Interviewer: We have a nanobody designed against a putative GNAT-family acetyltransferase from Lactobacillales.

The target is: MLEQAFQHSLFTVSAYDGEQLVGLLRAVGDGFSSVFIQDLLVFPSYQRQGIGRELVRQTLETFADVYQIQLVTEQSDKNLAFYRSLGFRELSDLNCTGLIYIGKSY

The starting binder is: EVQLVESGGGLVQPGGSLTLSCAASGSFFSIIAMAWYRQAPGKKRELVAGIISDGRASFADSVKGRFTISRDNAKNSVYLQMNSLRAEDTAVYYCAVARRGFAHPWHWGQGTLVTVSS

Folding the sequences together gives this model.
């Protein structure tokens, strides 16, 4: 369940304003060949203050030697611009695509 | 596409209590965080309380000690228990959720009105 997923995460970093949790990044993977940023959230009232950027920056720094660092994001000009500014490229620019398994049960 | 339904709002006297609830449905992806925001007439929308899926919660200073937040993962629901209500707590309260697996946007409910008045 979701609690177990957090316990099995490779890396988490949280942002606080005092005691108030304002942002979180959670990554999974082996930490050597692959890291996947599974969750990035910043509470709405704290957005546009650089918190998301700092969370990603710390993650990239921590895993600077990892072969692949990947994520999935909603396709919007804002999200794409944000991640491109941090050094990410779309998989299609590298002649790749992403696939997600949705199973037989809906 | 996430659908959110807030309920539990209403009129209450100062010192009273209310429980707000918000149920999320229609998402293939899990809900990783849920929060309550409020907006009083003429004011900016402000965070009241938030909770992430590992149980960590956070609260605005103005409600600490009076409000608690909980979630029921099986029902994809979040509850805000509001105690010792004051006139300044009068606002429309909005549920907001973030899905796991994506860098957000947050999804917002329609709001439920809480009025604290004698």
């Amino acid at each position: 369940m979701l609690e177990q997923a957090f316990q099995h995460s490779l890396f988490t970093v949280s942002a606080y304003d005092g005691e108030q949790l304002v942002g979180l990044l959670r990554a999974v993977g082996d930490g050597f060949s692959s890291v996947f940023i599974q969750d990035l959230l910043v509470f709405p009232s704290y957005q546009r203050q650089g918190i998301g950027r700092e969370l990603v920056r710390q993650t990239l720094e921590t895993f600077a030697d990892v072969y692949q660092i990947q994520l999935v994001t909603e396709q919007s000009d804002k999200n794409l611009a944000f991640y491109r500014s941090l050094g990410f490229r779309e998989l299609s620019d590298l002649n790749c695509t992403g696939l997600i398994y949705i199973g037989k049960s809906y | 596409e996430v659908q959110l339904v807030e309920s539990g709002g209403g009129l209450v006297q100062p010192g009273g209590s209310l429980t707000l609830s918000c149920a999320a449905s229609g998402s293939f992806f899990s809900i990783i965080a849920m929060a309550w925001y409020r907006q009083a007439p003429g004011k900016k929308r402000e965070l009241v309380a938030g909770i992430i899926s590992d149980g960590r919660a956070s609260f605005a200073d103005s409600v600490k000690g009076r409000f608690t937040i909980s979630r029921d993962n099986a029902k994809n629901s979040v509850y805000l228990q509001m105690n010792s209500l004051r006139a300044e707590d009068t606002a429309v309260y909005y549920c907001a959720v973030a899905r796991r697996g994506f860098a957000h946007p947050w999804h917002w409910g329609q709001g439920t009105l809480v009025t604290v008045s004698s």

How does it sit?

Designer: Poses and outcomes alike come from structure prediction rather than measurement, so real binding may differ. Numbering is sequential along each chain, with no antibody scheme.

In the binder's CDR1, Phe28 and Phe29 rest on target Ile102 and Ile100, while Ile32 meets target Phe6, Asp39 and Leu41. CDR2 lies against target Gln20 and Leu21, and its Arg56 hydrogen-bonds to target Ser14 and Tyr16. CDR3 follows the target strand from Gln38 to Val42 and reaches the loop around Glu74. From the framework, Tyr37 and Trp108 touch target Pro44, and Lys64 forms a salt bridge with target Glu19.

Interviewer: With that as the current lead, what does Gly101→Asn do in CDR3?

Designer: It is predicted to be very harmful. The glycine's backbone hydrogen-bonds to target Asp39 and the backbone of Gln38. With asparagine, the binder has no reliable placement. A polar amide may be hard to accommodate here, though there are no new contacts to confirm that.

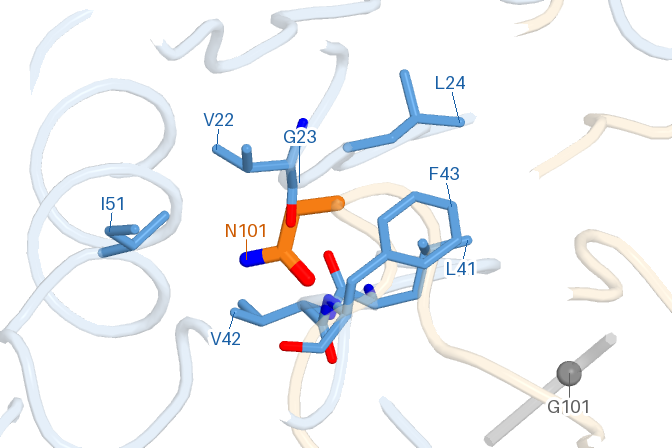
Gly101→Asn is overlaid on the lead's pose, with the old residue in gray, the new in orange, and target residues including Leu24, Leu41 and Phe43 in blue. Dashes in these pictures mark polar contacts in a single prediction; some don't hold up in repeat predictions, and the text doesn't count them.

Interviewer: And Trp106→Ile, farther along that loop?

Designer: That is computed to be strongly unfavorable. The tryptophan covers target Val42, Phe43 and Pro44 and hydrogen-bonds to the Val42 backbone. The variant's pose is uncertain, plausibly because isoleucine offers neither a broad ring nor a side-chain donor.

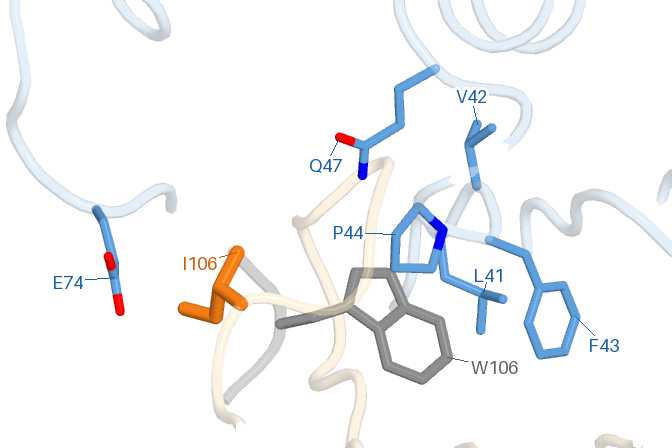
Trp106→Ile is overlaid on the lead's pose beside target Val42, Phe43 and Pro44.

Interviewer: What about Ile52→Leu in CDR2?

Designer: The replacement is predicted to be very harmful. Isoleucine sits against target Leu21, whereas leucine leaves no dependable complex. The two are alike in size and hydrophobicity, so the position of the branch may be what matters.

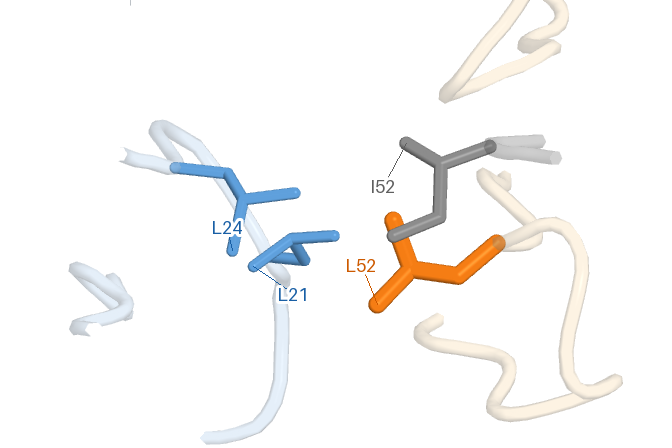
Ile52→Leu appears with target Leu21 and Leu24.

Interviewer: How does Ile31→Met fare in CDR1?

Designer: It is computed to be highly unfavorable. Ile31 only grazes target Leu2, yet the methionine variant cannot be placed with confidence. The contacts don't explain so large an effect.

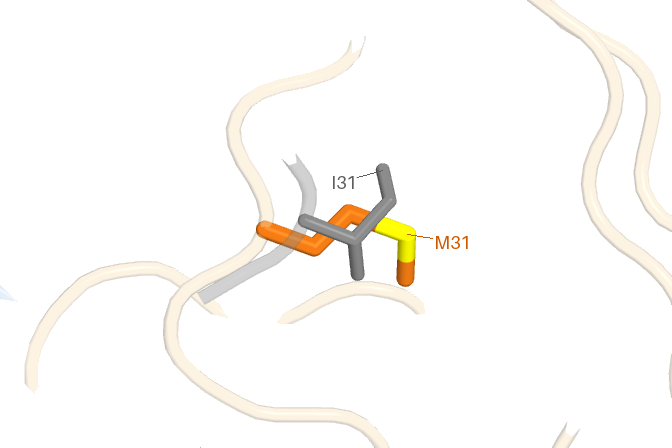
Ile31→Met is shown with no target residue near enough to draw.

Interviewer: And next door, Ile32→Arg?

Designer: Arginine there is predicted to be severely harmful. Isoleucine nestles against target Phe6, Asp39 and Leu41, and no trustworthy pose emerges after the replacement. Arginine could in principle pair with the aspartate, but its length and charge probably suit the hydrophobic neighbors poorly.

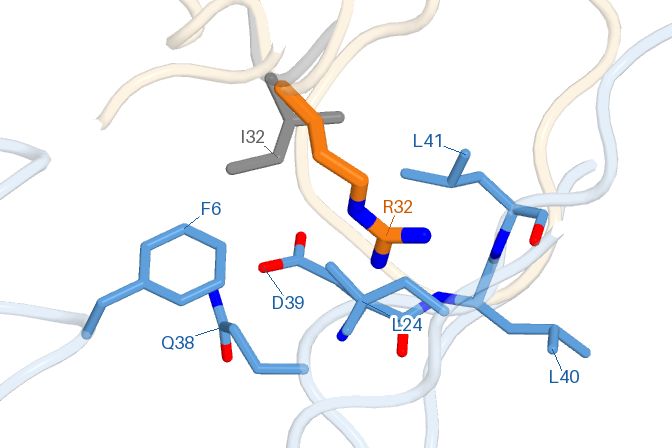
Ile32→Arg is superimposed on the lead's pose near target Phe6, Asp39 and Leu41.

Interviewer: What happens with Ser58→Arg in CDR2?

Designer: This variant is computed to be strongly unfavorable. The small serine fits against target Gln20, while arginine leaves the docking uncertain. There may be too little room for a long side chain.

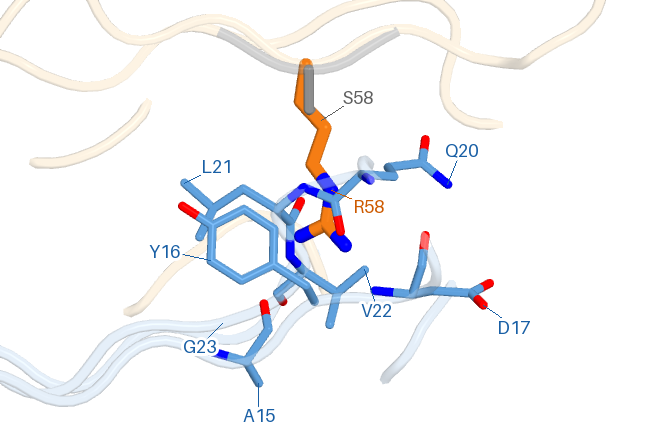
Ser58→Arg is overlaid on the lead's pose near target Tyr16, Gln20 and Leu21.

Interviewer: What about Trp106→Arg?

Designer: It is predicted to be very harmful. No reliable arrangement replaces the ring's contacts with target Val42, Phe43 and Pro44. Arginine can donate hydrogen bonds and isoleucine is hydrophobic, so apparently neither property alone substitutes for tryptophan.

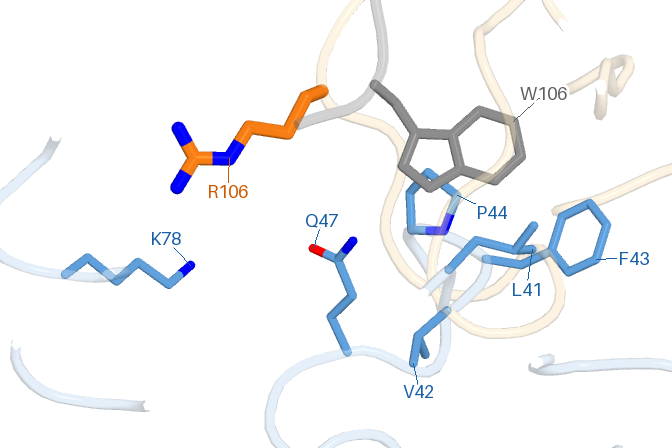
Trp106→Arg is set on the lead's pose beside target Val42, Phe43 and Pro44.

Interviewer: And Ser30→Arg in CDR1?

Designer: That is computed to be unfavorable, though less severely. Serine touches target Leu2, and the arginine variant has no well-defined pose. A large charged group may be a poor partner for that leucine. The starting design remains the current lead.

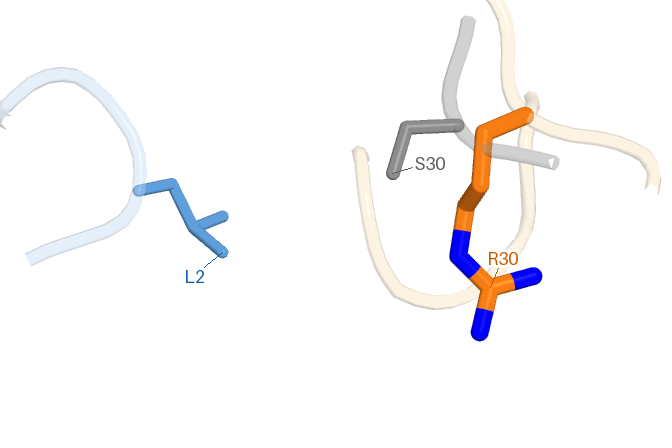
Ser30→Arg appears with target Leu2.

Interviewer: What does Gly101→Phe do?

Designer: It is predicted to be helpful, and becomes the current lead. Glycine's backbone hydrogen bonds give way to ring contacts with target Phe36, Gln38 and Val72. Elsewhere, binder Arg99 loses its salt bridge to target Glu74, and binder Ala103 leaves target Tyr83. Covering a largely hydrophobic patch seems to outweigh those losses, a benefit the polar asparagine would not offer.

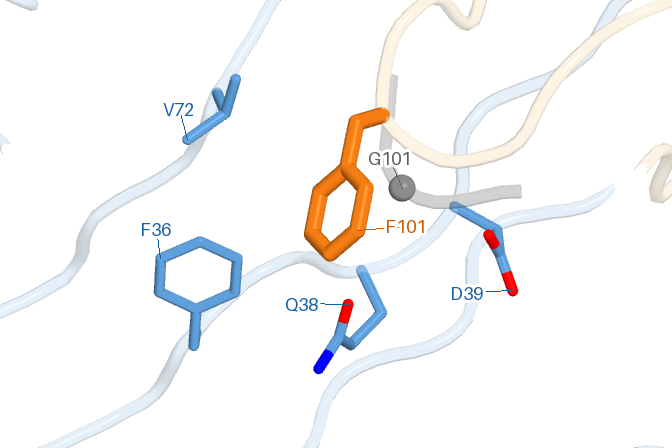
Gly101→Phe is shown with target Phe36, Gln38, Asp39 and Val72.

Interviewer: On that lead, what about Ser58→Tyr?

Designer: Tyrosine is computed to be highly unfavorable. Where serine lies against target Gln20, the larger residue yields no credible pose. Tyrosine and arginine differ chemically but share bulk, which supports the idea of limited space.

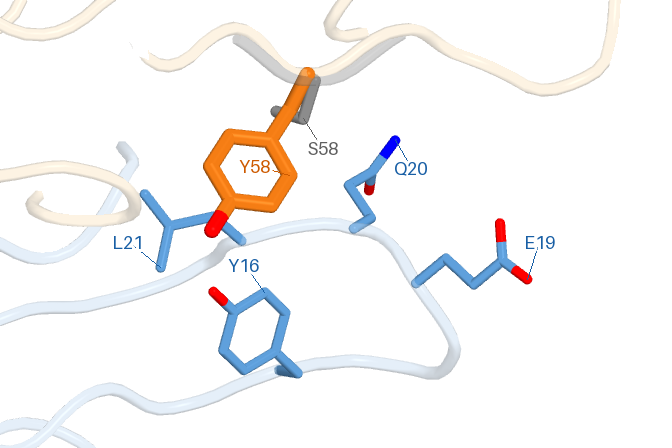
Ser58→Tyr is overlaid on the lead's pose near target Glu19, Gln20 and Leu21.

Interviewer: How does Trp106→Ile fare with Phe101 present?

Designer: Again it is predicted to be very harmful. In this lead, tryptophan bonds to the target's Val42 backbone and rests on Phe43 and Pro44. Isoleucine leaves the placement unresolved, so Phe101 does not appear to make the tryptophan dispensable.

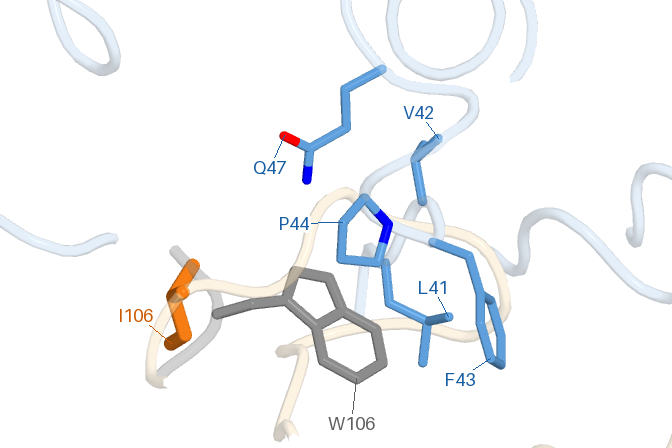
Trp106→Ile is superimposed on the lead's pose by target Val42, Phe43 and Pro44.

Interviewer: And Phe28→Ile in CDR1?

Designer: The replacement is computed to be unfavorable. Phenylalanine lies against target Ile102, whereas isoleucine merely brushes target Tyr106. Binder Phe101 also loses contact with target Val72. Hydrophobicity alone seems insufficient without the ring's reach.

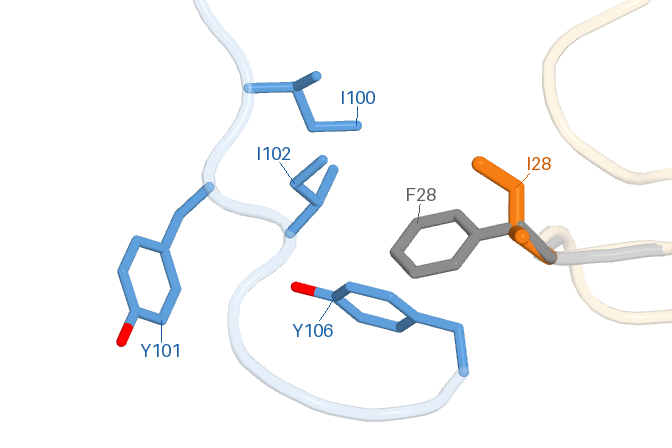
Phe28→Ile appears with target Ile100, Ile102 and Tyr106.

Interviewer: What about Phe101→Pro?

Designer: Proline is predicted to be severely harmful. It removes the aromatic ring that meets target Phe36, Gln38 and Val72, and no dependable pose remains. Proline also restricts the backbone and lacks an amide hydrogen, so it may support neither phenylalanine's packing nor glycine's hydrogen bonding.

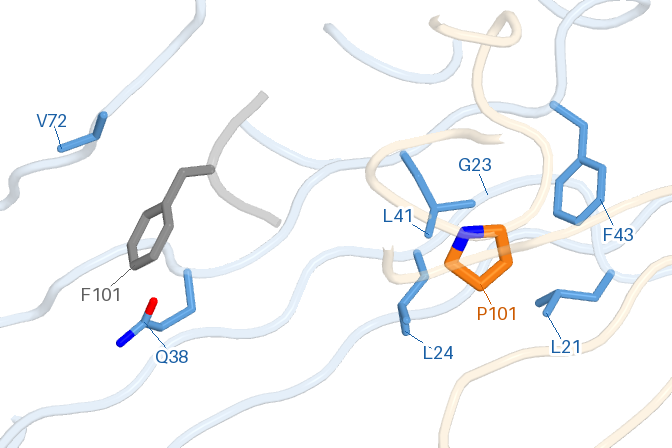
Phe101→Pro is overlaid on the lead's pose near target Gln38, Leu41 and Val72.

Interviewer: And Pro105→Ser, also in CDR3?

Designer: That is computed to be strongly favorable, and it joins Phe101 in the current lead. Proline simply rests against target Glu74, while serine hydrogen-bonds to it. A hydroxyl suits a carboxylate, and a freer backbone may let the loop settle. Other contacts shift too: binder Ser58 reaches target Leu21, binder Arg100 meets target Gln38, and binder Phe28 takes over from Phe29 against target Ile100. The gain may therefore extend beyond the new bond.

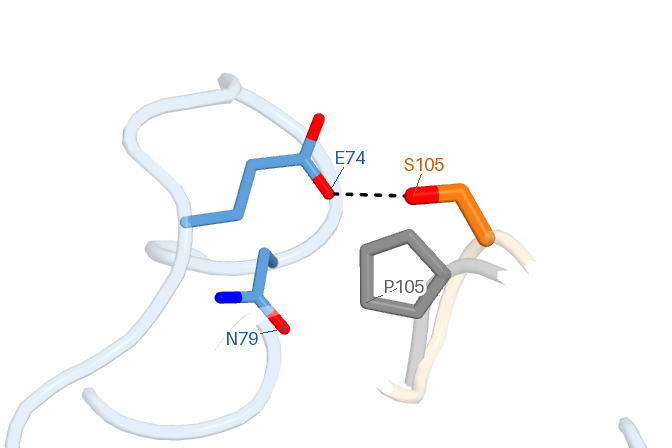
Pro105→Ser is shown with target Glu74 and Asn79.

Interviewer: What does Phe102→Lys do in that loop?

Designer: It is predicted to be harmless, with no clear gain, so the lead keeps phenylalanine. Either side chain lies against target Glu74, and lysine forms no salt bridge despite its opposite charge. An aromatic ring seems optional here.

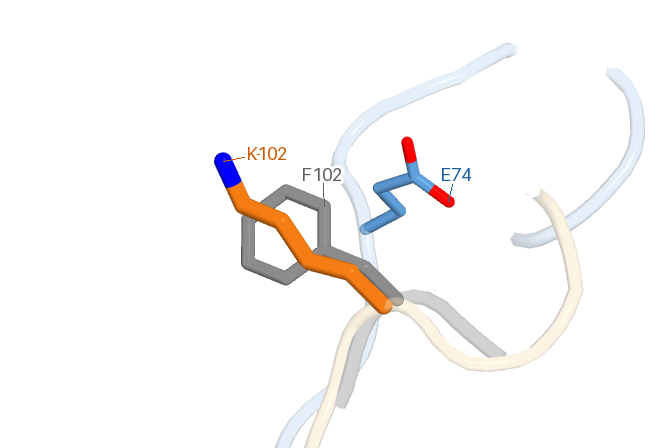
Phe102→Lys appears beside target Glu74.

Interviewer: And the neighboring Ala103→Gly?

Designer: This too is predicted to be harmless, and the lead is unchanged. Alanine's contact with target Leu41 is exchanged for a backbone-to-backbone hydrogen bond with target Val42, while binder His104 loses its packing against target Asn79. The gain and losses appear to cancel.

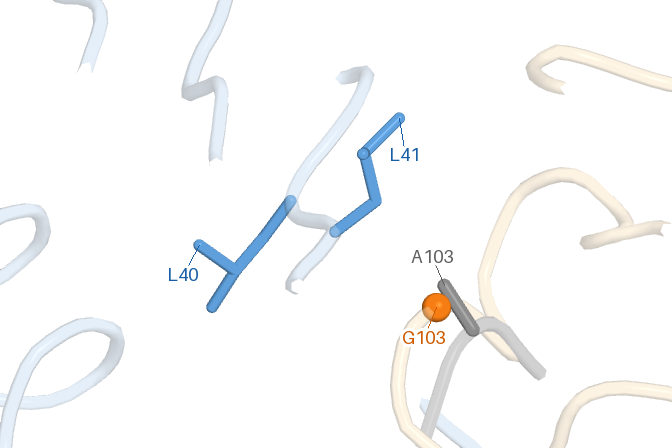
Ala103→Gly is shown with target Leu40 and Leu41.

Interviewer: What about Met34→Tyr in CDR1?

Designer: Tyrosine is predicted to be helpful and is carried into the current lead. Both residues only skim target Phe43, so direct contact doesn't explain it. However, binder Ser58 and the backbone of binder Ala60 gain hydrogen bonds to target Gln20. The tyrosine may act indirectly, by adjusting how the nanobody sits.

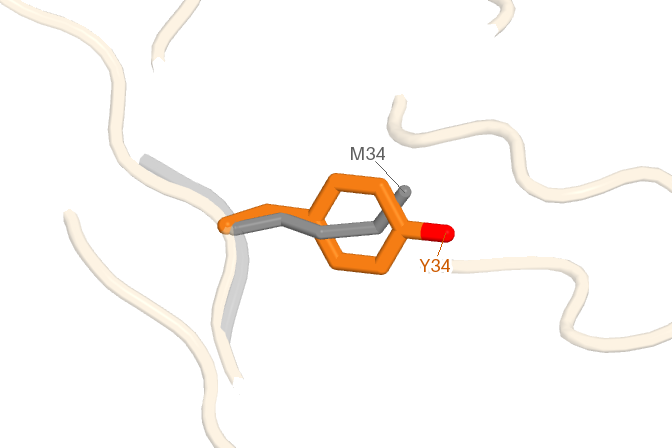
Met34→Tyr is shown with no target residue close enough to include.

Interviewer: How does Ala103→Ile fare?

Designer: It is computed to be unfavorable. Alanine touches target Leu41, while isoleucine meets target Leu40 and Tyr83 instead. Those look like reasonable partners, so the contacts alone don't explain the result. Since glycine is tolerated, extra bulk or branching may strain the loop.

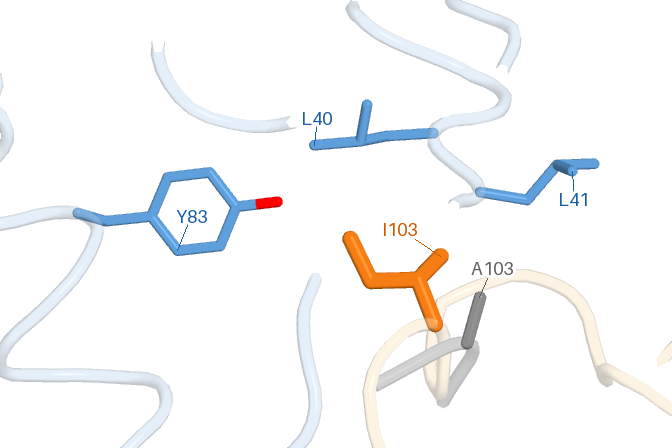
Ala103→Ile appears with target Leu40, Leu41 and Tyr83.

Interviewer: And Arg100→Gly in CDR3?

Designer: That is predicted to be harmful. Arginine rests on target Gln38 and forms a salt bridge with Asp39, although it also sits near the target's positive Arg26. Glycine hardly reaches Gln38 or Asp39. Relief from repulsion, and a new contact between binder His104 and target Leu40, apparently fail to repay the loss.

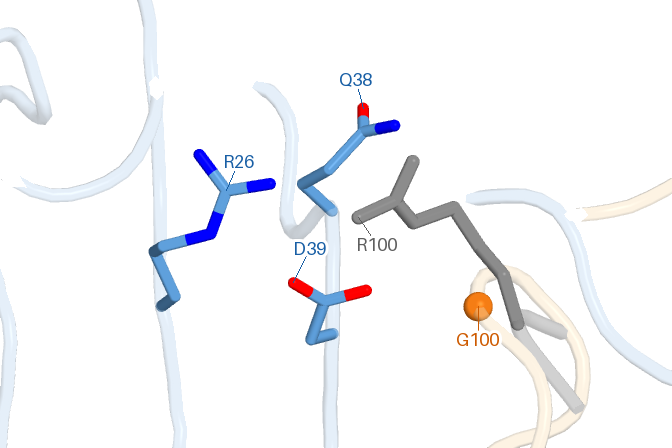
Arg100→Gly is shown with target Arg26, Gln38 and Asp39.

Interviewer: Which design ranks highest overall?

Designer: The one with Met34→Tyr + Gly101→Phe + Pro105→Ser. It is computed to be far more favorable than the start, with a confidently predicted interface.

Its sequence is: EVQLVESGGGLVQPGGSLTLSCAASGSFFSIIAYAWYRQAPGKKRELVAGIISDGRASFADSVKGRFTISRDNAKNSVYLQMNSLRAEDTAVYYCAVARRFFAHSWHWGQGTLVTVSS

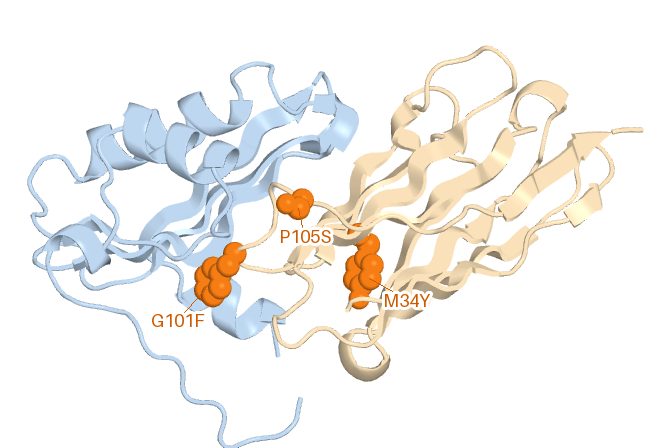
The whole final complex shows the target in pale blue and the binder in pale orange, with binder Tyr34, Phe101 and Ser105 side chains as orange spheres.

Interviewer: So what does this target want from a binder?

Designer: The predictions favor aromatic rings on its hydrophobic patches: binder Trp106 over target Val42 to Pro44, Phe101 against target Phe36 and Val72, and Phe28 against target Ile100 and Ile102. They also favor keeping binder Ile32 against target Leu41 and Ile52 against target Leu21, where even leucine is a poor substitute.

For the polar sites, they favor a small hydrogen-bond donor at binder 105 facing target Glu74, arginine at binder 100 facing target Asp39, and a compact serine at binder 58 beside target Gln20. Binder Ile31 and Tyr34 are preferred despite scarcely meeting the target, while position 102 tolerates lysine and 103 tolerates glycine.

In the binder, the predictions argue against bulk at 58 or 103, arginine at 30, 32 or 106, asparagine or proline at 101, and trading the rings at 28 or 106 for isoleucine.